# Designing a nanobody against an ACB domain-containing protein

The target is a eukaryotic ACB domain-containing protein, possibly a single domain of it: MTEAQFNKAVWLIRNGPAVGDSSNETKLSFYKYYKQATVGDNNESQPWAVQLEASAKWKAWNSVRGMSKEDAMKAYVDLLAKDDPNWEQHPALKDYKA

The starting nanobody, numbered sequentially along its chain, is: EVQVVESGGGLVQPGGSLRLSCAASGFGFFGGSNGMAWYRQAPGNQHERVAIIMALGFIDYPDSVKGRFTISRDNAKNTGYLQMNSLKSEDTAVYYCARLKDFFGDGDDPDYWGQGTQVTVSS

Computed backbone of the complex, before any changes:
Amino acid sequence: MTEAQFNKAVWLIRNGPAVGDSSNETKLSFYKYYKQATVGDNNESQPWAVQLEASAKWKAWNSVRGMSKEDAMKAYVDLLAKDDPNWEQHPALKDYKA
Amino acid sequence: EVQVVESGGGLVQPGGSLRLSCAASGFGFFGGSNGMAWYRQAPGNQHERVAIIMALGFIDYPDSVKGRFTISRDNAKNTGYLQMNSLKSEDTAVYYCARLKDFFGDGDDPDYWGQGTQVTVSS
């Protein structure tokens, strides 16, 4: 259930229009939960500081170390639902194939 | 299907300006979760990236155009732009816009791009 909802939410974020708040904080929150859900704890070397986007992504992922993959999937879906409680009826999902 | 269409090219004298546009069709092509870039290719040369705006808004240019070119985007219109000032004959090329690979993936490789628009800088 949670994994199925997570996969659909990921598809919508990737393939639909920008959803809700498009701030960098929001983008990075989706990123950190996505990486924690799909990979687990961040074990990558910290990028050089001048690599601004890579560093921001690394730090965000690192901030959720210890969160289980299941909890990260739920956090991702909950973040989407907070901005769009009706996201599962979004017209873009007509093209989603489970 | 997702399509990317460049426009705004043309013939211009050295020192002149052009503003290129990049219109995406379909949903979500230039949404806030992706970056975009402009590339150019002159005959006999490889593609050169001339501007990038990453998903988090970080912008970069190679030294050859820095200070002269400005990338921007309007996410509400699914449109990207390249403002080109102080144009030189060396800027003559076909210019392509590209949507960058998904923010959740690694790297900044393009995954969709258009057919290009010709820019010619000649006296």
């Amino acid at each position: 259930m949670t994994e199925a909802q997570f996969n659909k939410a990921v598809w919508l974020i990737r393939n639909g229009p920008a959803v809700g708040d498009s701030s960098n904080e929001t983008k990075l929150s989706f990123y950190k939960y996505y990486k924690q859900a799909t990979v687990g704890d961040n074990n990558e070397s910290q990028p050089w500081a001048v690599q601004l986007e890579a560093s921001a992504k690394w730090k965000a992922w690192n901030s959720v170390r210890g969160m289980s993959k299941e909890d990260a999937m739920k956090a991702y879906v909950d973040l989407l639902a907070k901005d769009d409680p009706n996201w599962e009826q979004h017209p873009a999902l007509k093209d989603y194939k489970a | 299907e997702v399509q990317v269409v460049e426009s705004g090219g043309g013939l211009v004298q050295p020192g002149g300006s052009l503003r290129l546009s990049c219109a995406a069709s379909g949903f979500g092509f230039f949404g806030g979760s992706n970056g975009m870039a402009w590339y150019r290719q002159a005959p006999g040369n490889q593609h050169e990236r001339v501007a990038i705006i990453m998903a988090l808004g970080f912008i970069d240019y190679p030294d050859s155009v820095k200070g002269r070119f400005t990338i921007s985007r309007d996410n509400a219109k699914n449109t990207g732009y390249l403002q080109m000032n102080s144009l030189k004959s060396e800027d003559t090329a076909v210019y392509y816009c590209a949507r960058l690979k998904d923010f959740f993936g690694d790297g900044d490789d393009p995954d969709y791009w258009g057919q290009g628009t010709q820019v010619t800088v000649s006296s």

All structures and binding outcomes here come from computation, not measurement.

1. F104I, in the nanobody's CDR3, is predicted to bind worse than the starting design. F104 nestles among the target's I13, R14, F30, Y31, Y34 and Y76, whereas isoleucine reaches only Y34. The binder shifts, losing backbone hydrogen bonds from its A55 and G105. This aromatic-rich pocket seems to need the breadth of a ring, and the starting design remains the incumbent.

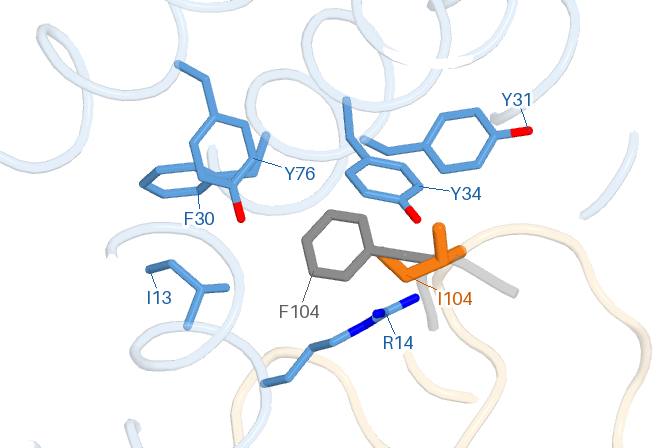
F104I, with the old side chain gray, the new one orange, and target residues I13, R14, F30, Y31, Y34 and Y76 blue. Each close-up shows one of several predicted models, with close polar atoms joined by dashes; some don't hold up in repeat predictions, and the text doesn't count them.

2. With D102E, also in CDR3, the modelled interface deteriorates. Aspartate lies against the target's R14 and forms a salt bridge with it. Glutamate loses both interactions and, in a shifted pose, sits near the target's negatively charged E53. The charge is the same, so the extra methylene probably puts it in a less useful place.

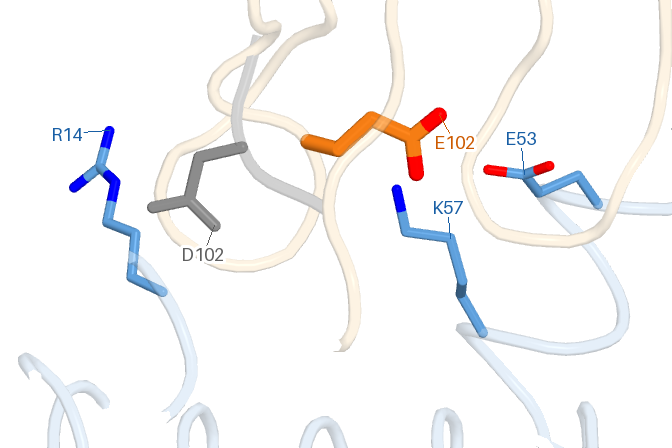
D102E beside target residues R14, E53 and K57.

3. M54N in CDR2 sharply reduces predicted binding. Methionine rests against the target's E53, while the asparagine variant has no reliable bound pose. Even glutamate has a nonpolar stem, which a short, polar side chain may cover poorly.

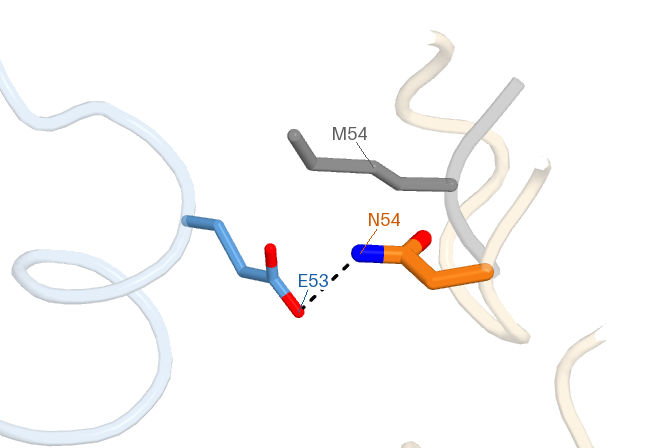
M54N with target residue E53.

4. Combining S33Y in CDR1, L56R and F58Y in CDR2, and G105D in CDR3 is strongly disfavored by the calculation. In the incumbent, S33 has no steady partner, L56 and F58 both lean on the target around E53, and the G105 backbone hydrogen-bonds to the target's K57. The variant cannot be placed with confidence, and the combination does not reveal which mutation is responsible.

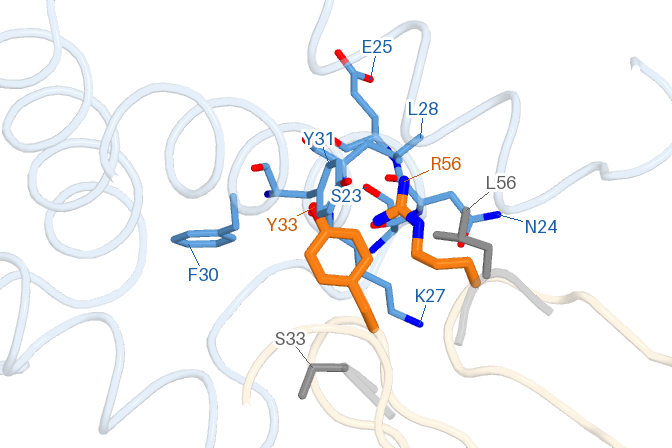
L56R and S33Y overlaid on the earlier pose, with target residues including N24, K27, L28 and Y31.

5. A55W in CDR2 leaves predicted binding about the same. The backbone hydrogen bonds to the target's K27 and E53 persist, and the indole adds contact with E53. This position appears to work mainly through its backbone, so the added bulk is tolerated without a clear benefit. The incumbent keeps alanine.

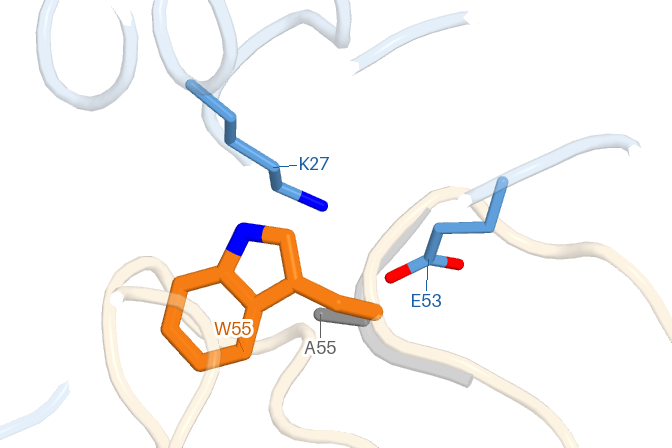
A55W next to target residues K27 and E53.

6. The CDR2 mutation L56Q is predicted to bind far worse. Leucine fits against the target's N24, K27, L28 and E53 while its backbone hydrogen-bonds to N24 and E53. With glutamine, no convincing complex emerges. A polar amide is probably a poor match for the nonpolar surface offered by L28 and the neighboring side-chain stems.

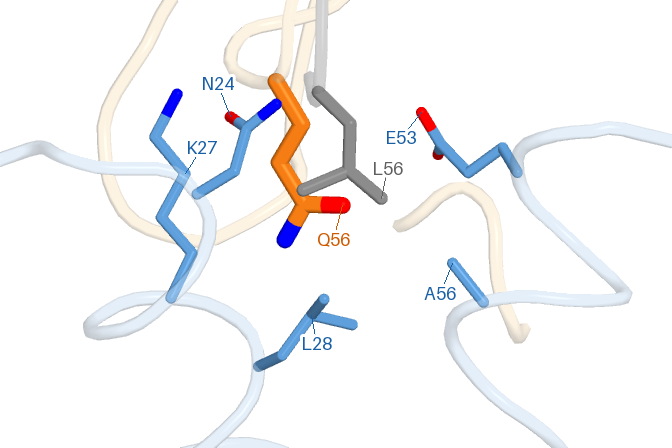
L56Q overlaid on the earlier pose, among target residues N24, K27, L28, E53 and A56.

7. L56R on its own makes the modelled interface deteriorate severely. Leucine's snug fit gives way to an uncertain pose, plausibly because arginine brings a long, positive side chain to a patch that includes the target's K27. This mutation could be enough to explain variant 4, although that does not clear the other mutations made there.

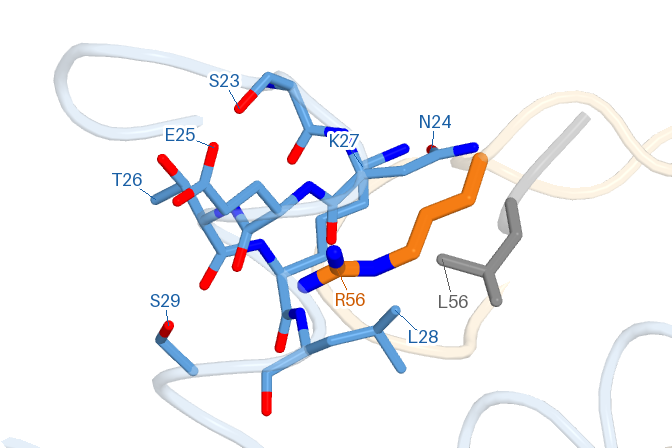
L56R overlaid on the earlier pose, alongside target residues S23 to S29.

8. The calculation heavily disfavors D102L in CDR3. Leucine branches much as aspartate does but cannot form the salt bridge to the target's R14, and the variant finds no dependable binding mode. Together with D102E, this suggests that both charge and reach matter here.

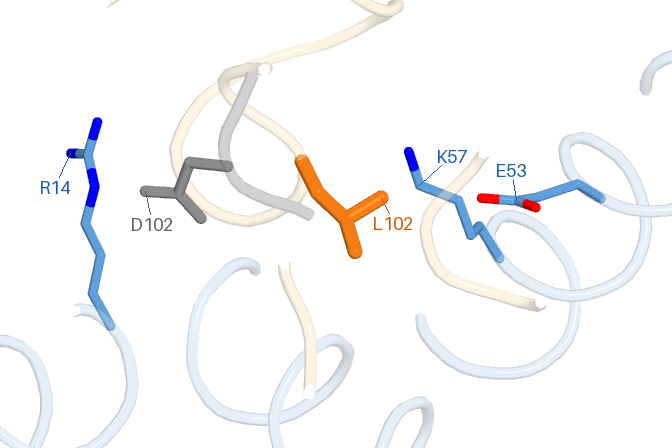
D102L with target residues R14, E53 and K57.

9. Predicted binding is reduced by F58W in CDR2. Tryptophan touches the target's L52 and E53 just as phenylalanine does, while over in CDR1 the binder's F27 loses contact with the target's N15. The larger ring may disturb the fit, but the local contacts do not explain the result.

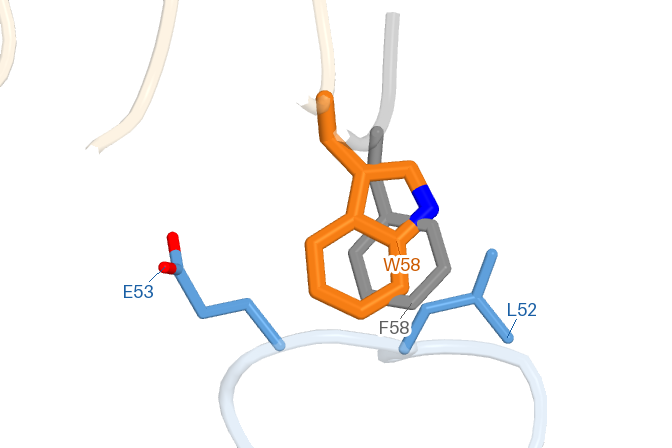
F58W against target residues L52 and E53.

10. F103I in CDR3 improves the modelled interface. Isoleucine keeps phenylalanine's contacts with the target's K27, Y31 and K57, including the backbone hydrogen bond to K57. The pose shifts, and the binder's D102 loses its packing against the target's R14. No new contact accounts for the gain, though a compact side chain may simply fit more comfortably. This variant becomes the incumbent.

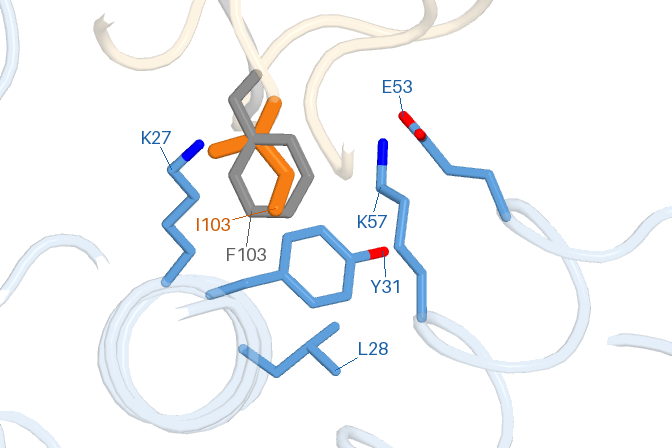
F103I among target residues K27, L28, Y31, E53 and K57.

11. G31D in CDR1 is predicted to bind much worse than the new incumbent. Glycine makes no lasting contact with the target, yet with aspartate the binder has no well-defined pose. Lost contacts cannot explain this. The loop may need glycine's backbone freedom, or may tolerate a charge poorly at this spot.

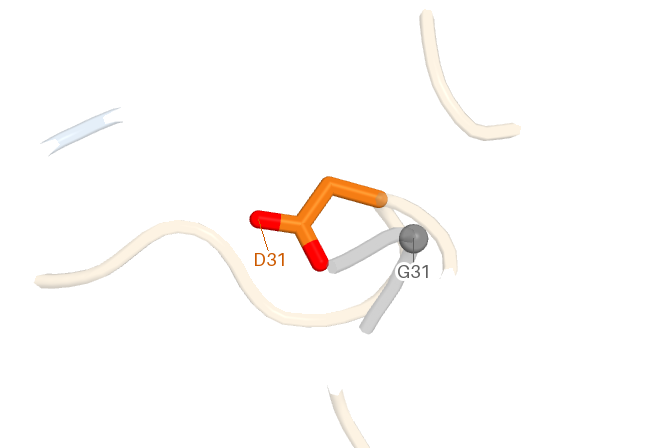
G31D overlaid on the earlier pose, with no target residue close enough to draw.

12. Adding L56D in CDR2 along with I103Y, G105A and D108N in CDR3 greatly reduces predicted binding. D108N removes a negative charge near the target's E53, which might be expected to help, but no trustworthy complex results. Given the other polar replacements of L56, aspartate there is a likely culprit. However, positions 103 and 105, both hydrogen-bonded to the target's K57 in the incumbent, change too.

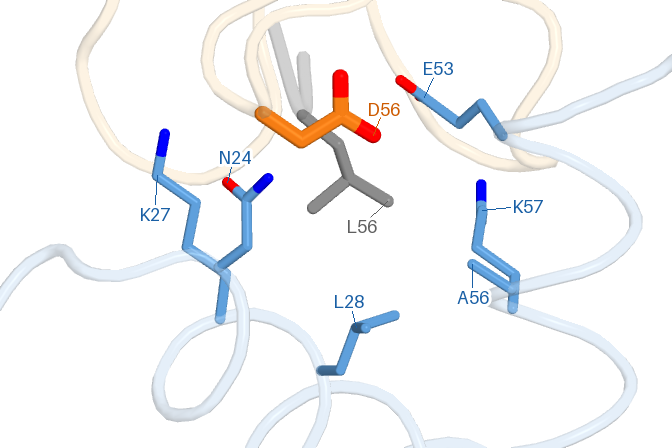
L56D overlaid on the earlier pose, with target residues including N24, K27, L28 and E53.

13. G105Y in CDR3 is favored by the calculation. Tyrosine preserves the backbone hydrogen bond to the target's K57 and adds a side chain that lies against R14. As the pose adjusts, the binder's D106 gains a hydrogen bond to the target's Y31 and a salt bridge to K57. The benefit may therefore come partly from recruiting a neighbor. G105Y joins F103I in the incumbent.

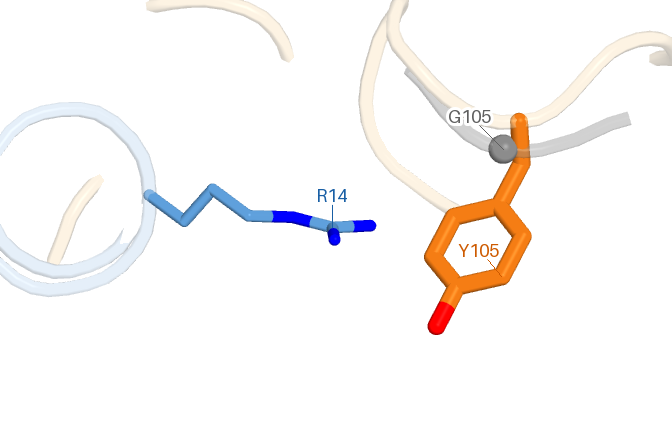
G105Y beside target residue R14.

14. With D109E in CDR3, the modelled interface deteriorates drastically. Neither acid touches the target steadily, but contacts elsewhere in the loop rearrange. The binder's I103 loses its hold on the target's K27, Y31 and K57, while F104 picks up K27, L28 and the backbone hydrogen bond to K57. D109 may help set the loop's shape, which would explain why so conservative a mutation matters.

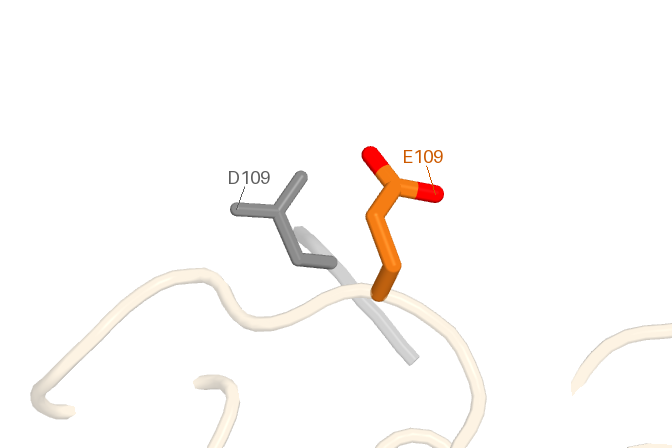
D109E, with no target residue near enough to be shown.

15. Predicted binding is improved by G32W and S33G in CDR1 together with M54Y and I59T in CDR2. Where G32 only grazes the target's K27, tryptophan spreads across I13, A18, S22, K27 and F30 and makes a backbone hydrogen bond to K27. Y54 keeps methionine's contact with the target's E53, and positions 33 and 59 still have no steady partner. The binder's D106 settles against the target's Y31, while A55 loses its hydrogen bond to E53 and Y105 leaves R14. Covering a largely nonpolar patch with an indole is a plausible source of the gain, but no variant isolates it. All four mutations pass into the incumbent.

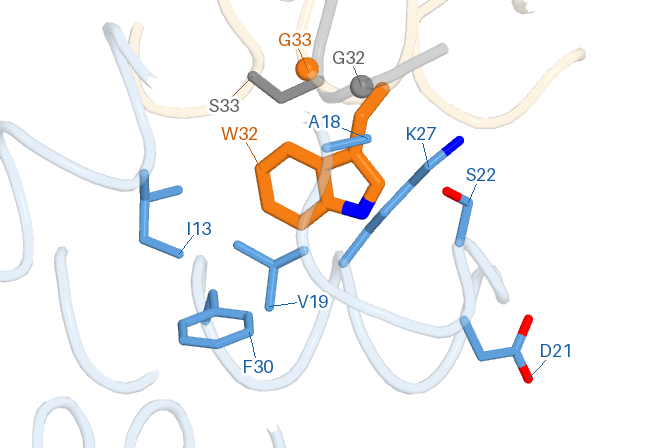
G32W and S33G, with target residues including I13, A18, S22, K27 and F30.

16. A variant carrying F27W in CDR1, L56F and G57F in CDR2, and D102N in CDR3 is predicted to bind far worse. The binder's F27 and G57 only brush the target beforehand, but L56 is closely surrounded and D102 pairs with the target's R14. Afterward, no credible pose remains. Crowding from adjacent new rings and loss of the salt bridge are both possible causes.

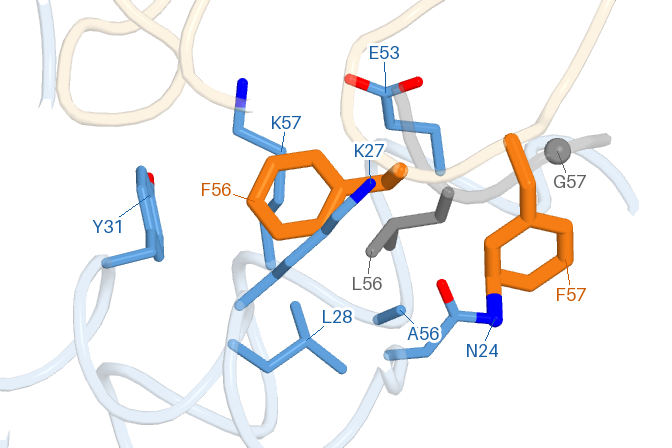
L56F and G57F, with target residues including N24, K27, L28 and E53.

17. The calculation strongly disfavors G28T and W32I in CDR1 combined with A55I in CDR2 and I103L in CDR3. T28 gains a hydrogen bond to the backbone of the target's G16, and I55 restores the one to E53. However, I32 misses the target's A18 and S22 and loses the hydrogen bond to K27, while L103 keeps only its backbone bond to K57. In the shifted pose, the binder's Y105 and D106 also lose contacts. The lost packing seems to outweigh the new hydrogen bonds, though no single mutation can be blamed. The incumbent stands.

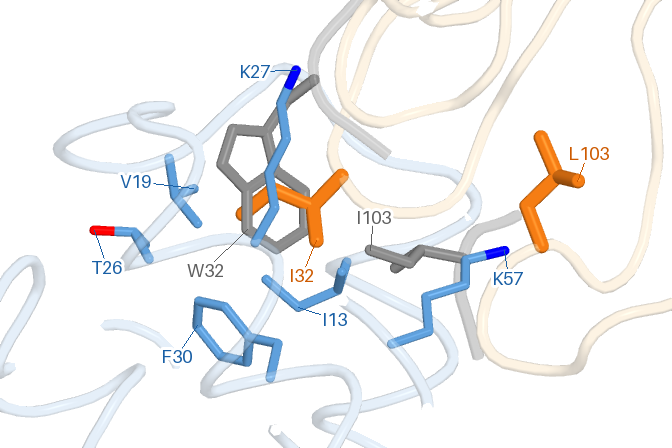
W32I and I103L, with the old binder laid onto the new pose and target residues including I13, K27, F30 and K57.

The best design overall is variant 15, which carries G32W, S33G, M54Y, I59T, F103I and G105Y. It is predicted to bind far better than the start, with a confidently modelled interface.

Its sequence is: EVQVVESGGGLVQPGGSLRLSCAASGFGFFGWGNGMAWYRQAPGNQHERVAIIYALGFTDYPDSVKGRFTISRDNAKNTGYLQMNSLKSEDTAVYYCARLKDIFYDGDDPDYWGQGTQVTVSS

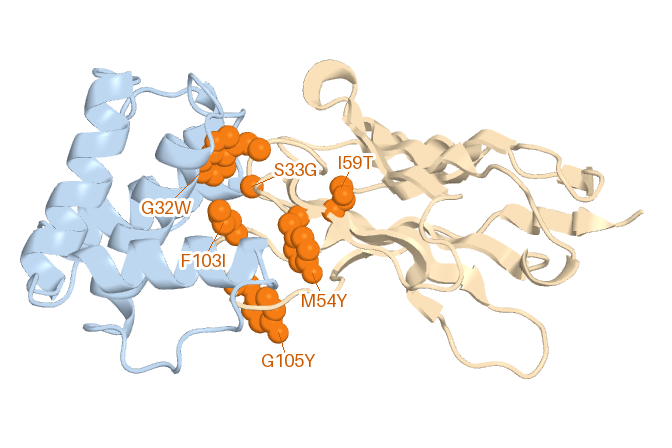
The final complex, with the target pale blue, the binder pale orange, and side chains that differ from the start as orange spheres.

For this target, the predictions favor well-fitted hydrophobic side chains on all three binder loops. In CDR3, that means phenylalanine at 104 for the aromatic pocket and isoleucine at 103 against the target's K27, Y31 and K57, with tyrosine preferred over glycine at 105. In CDR2, it means leucine at 56, phenylalanine over tryptophan at 58, and a sizeable residue such as methionine or tyrosine at 54. Position 55 accepts either alanine or tryptophan. In CDR1, tryptophan at 32 extends the interface toward the target's A18 and S22, although its support comes only from combined mutations.

Around this core, the predictions favor short acidic side chains facing the target's positive charges: D102 with R14, and D106 with K35 and K57. They argue against polar or charged residues at binder position 56, asparagine at 54, and lengthening or neutralizing D102. They also favor leaving the binder's G31 and D109 alone, since the mutation tried at each sharply reduces predicted binding even though neither residue steadily touches the target.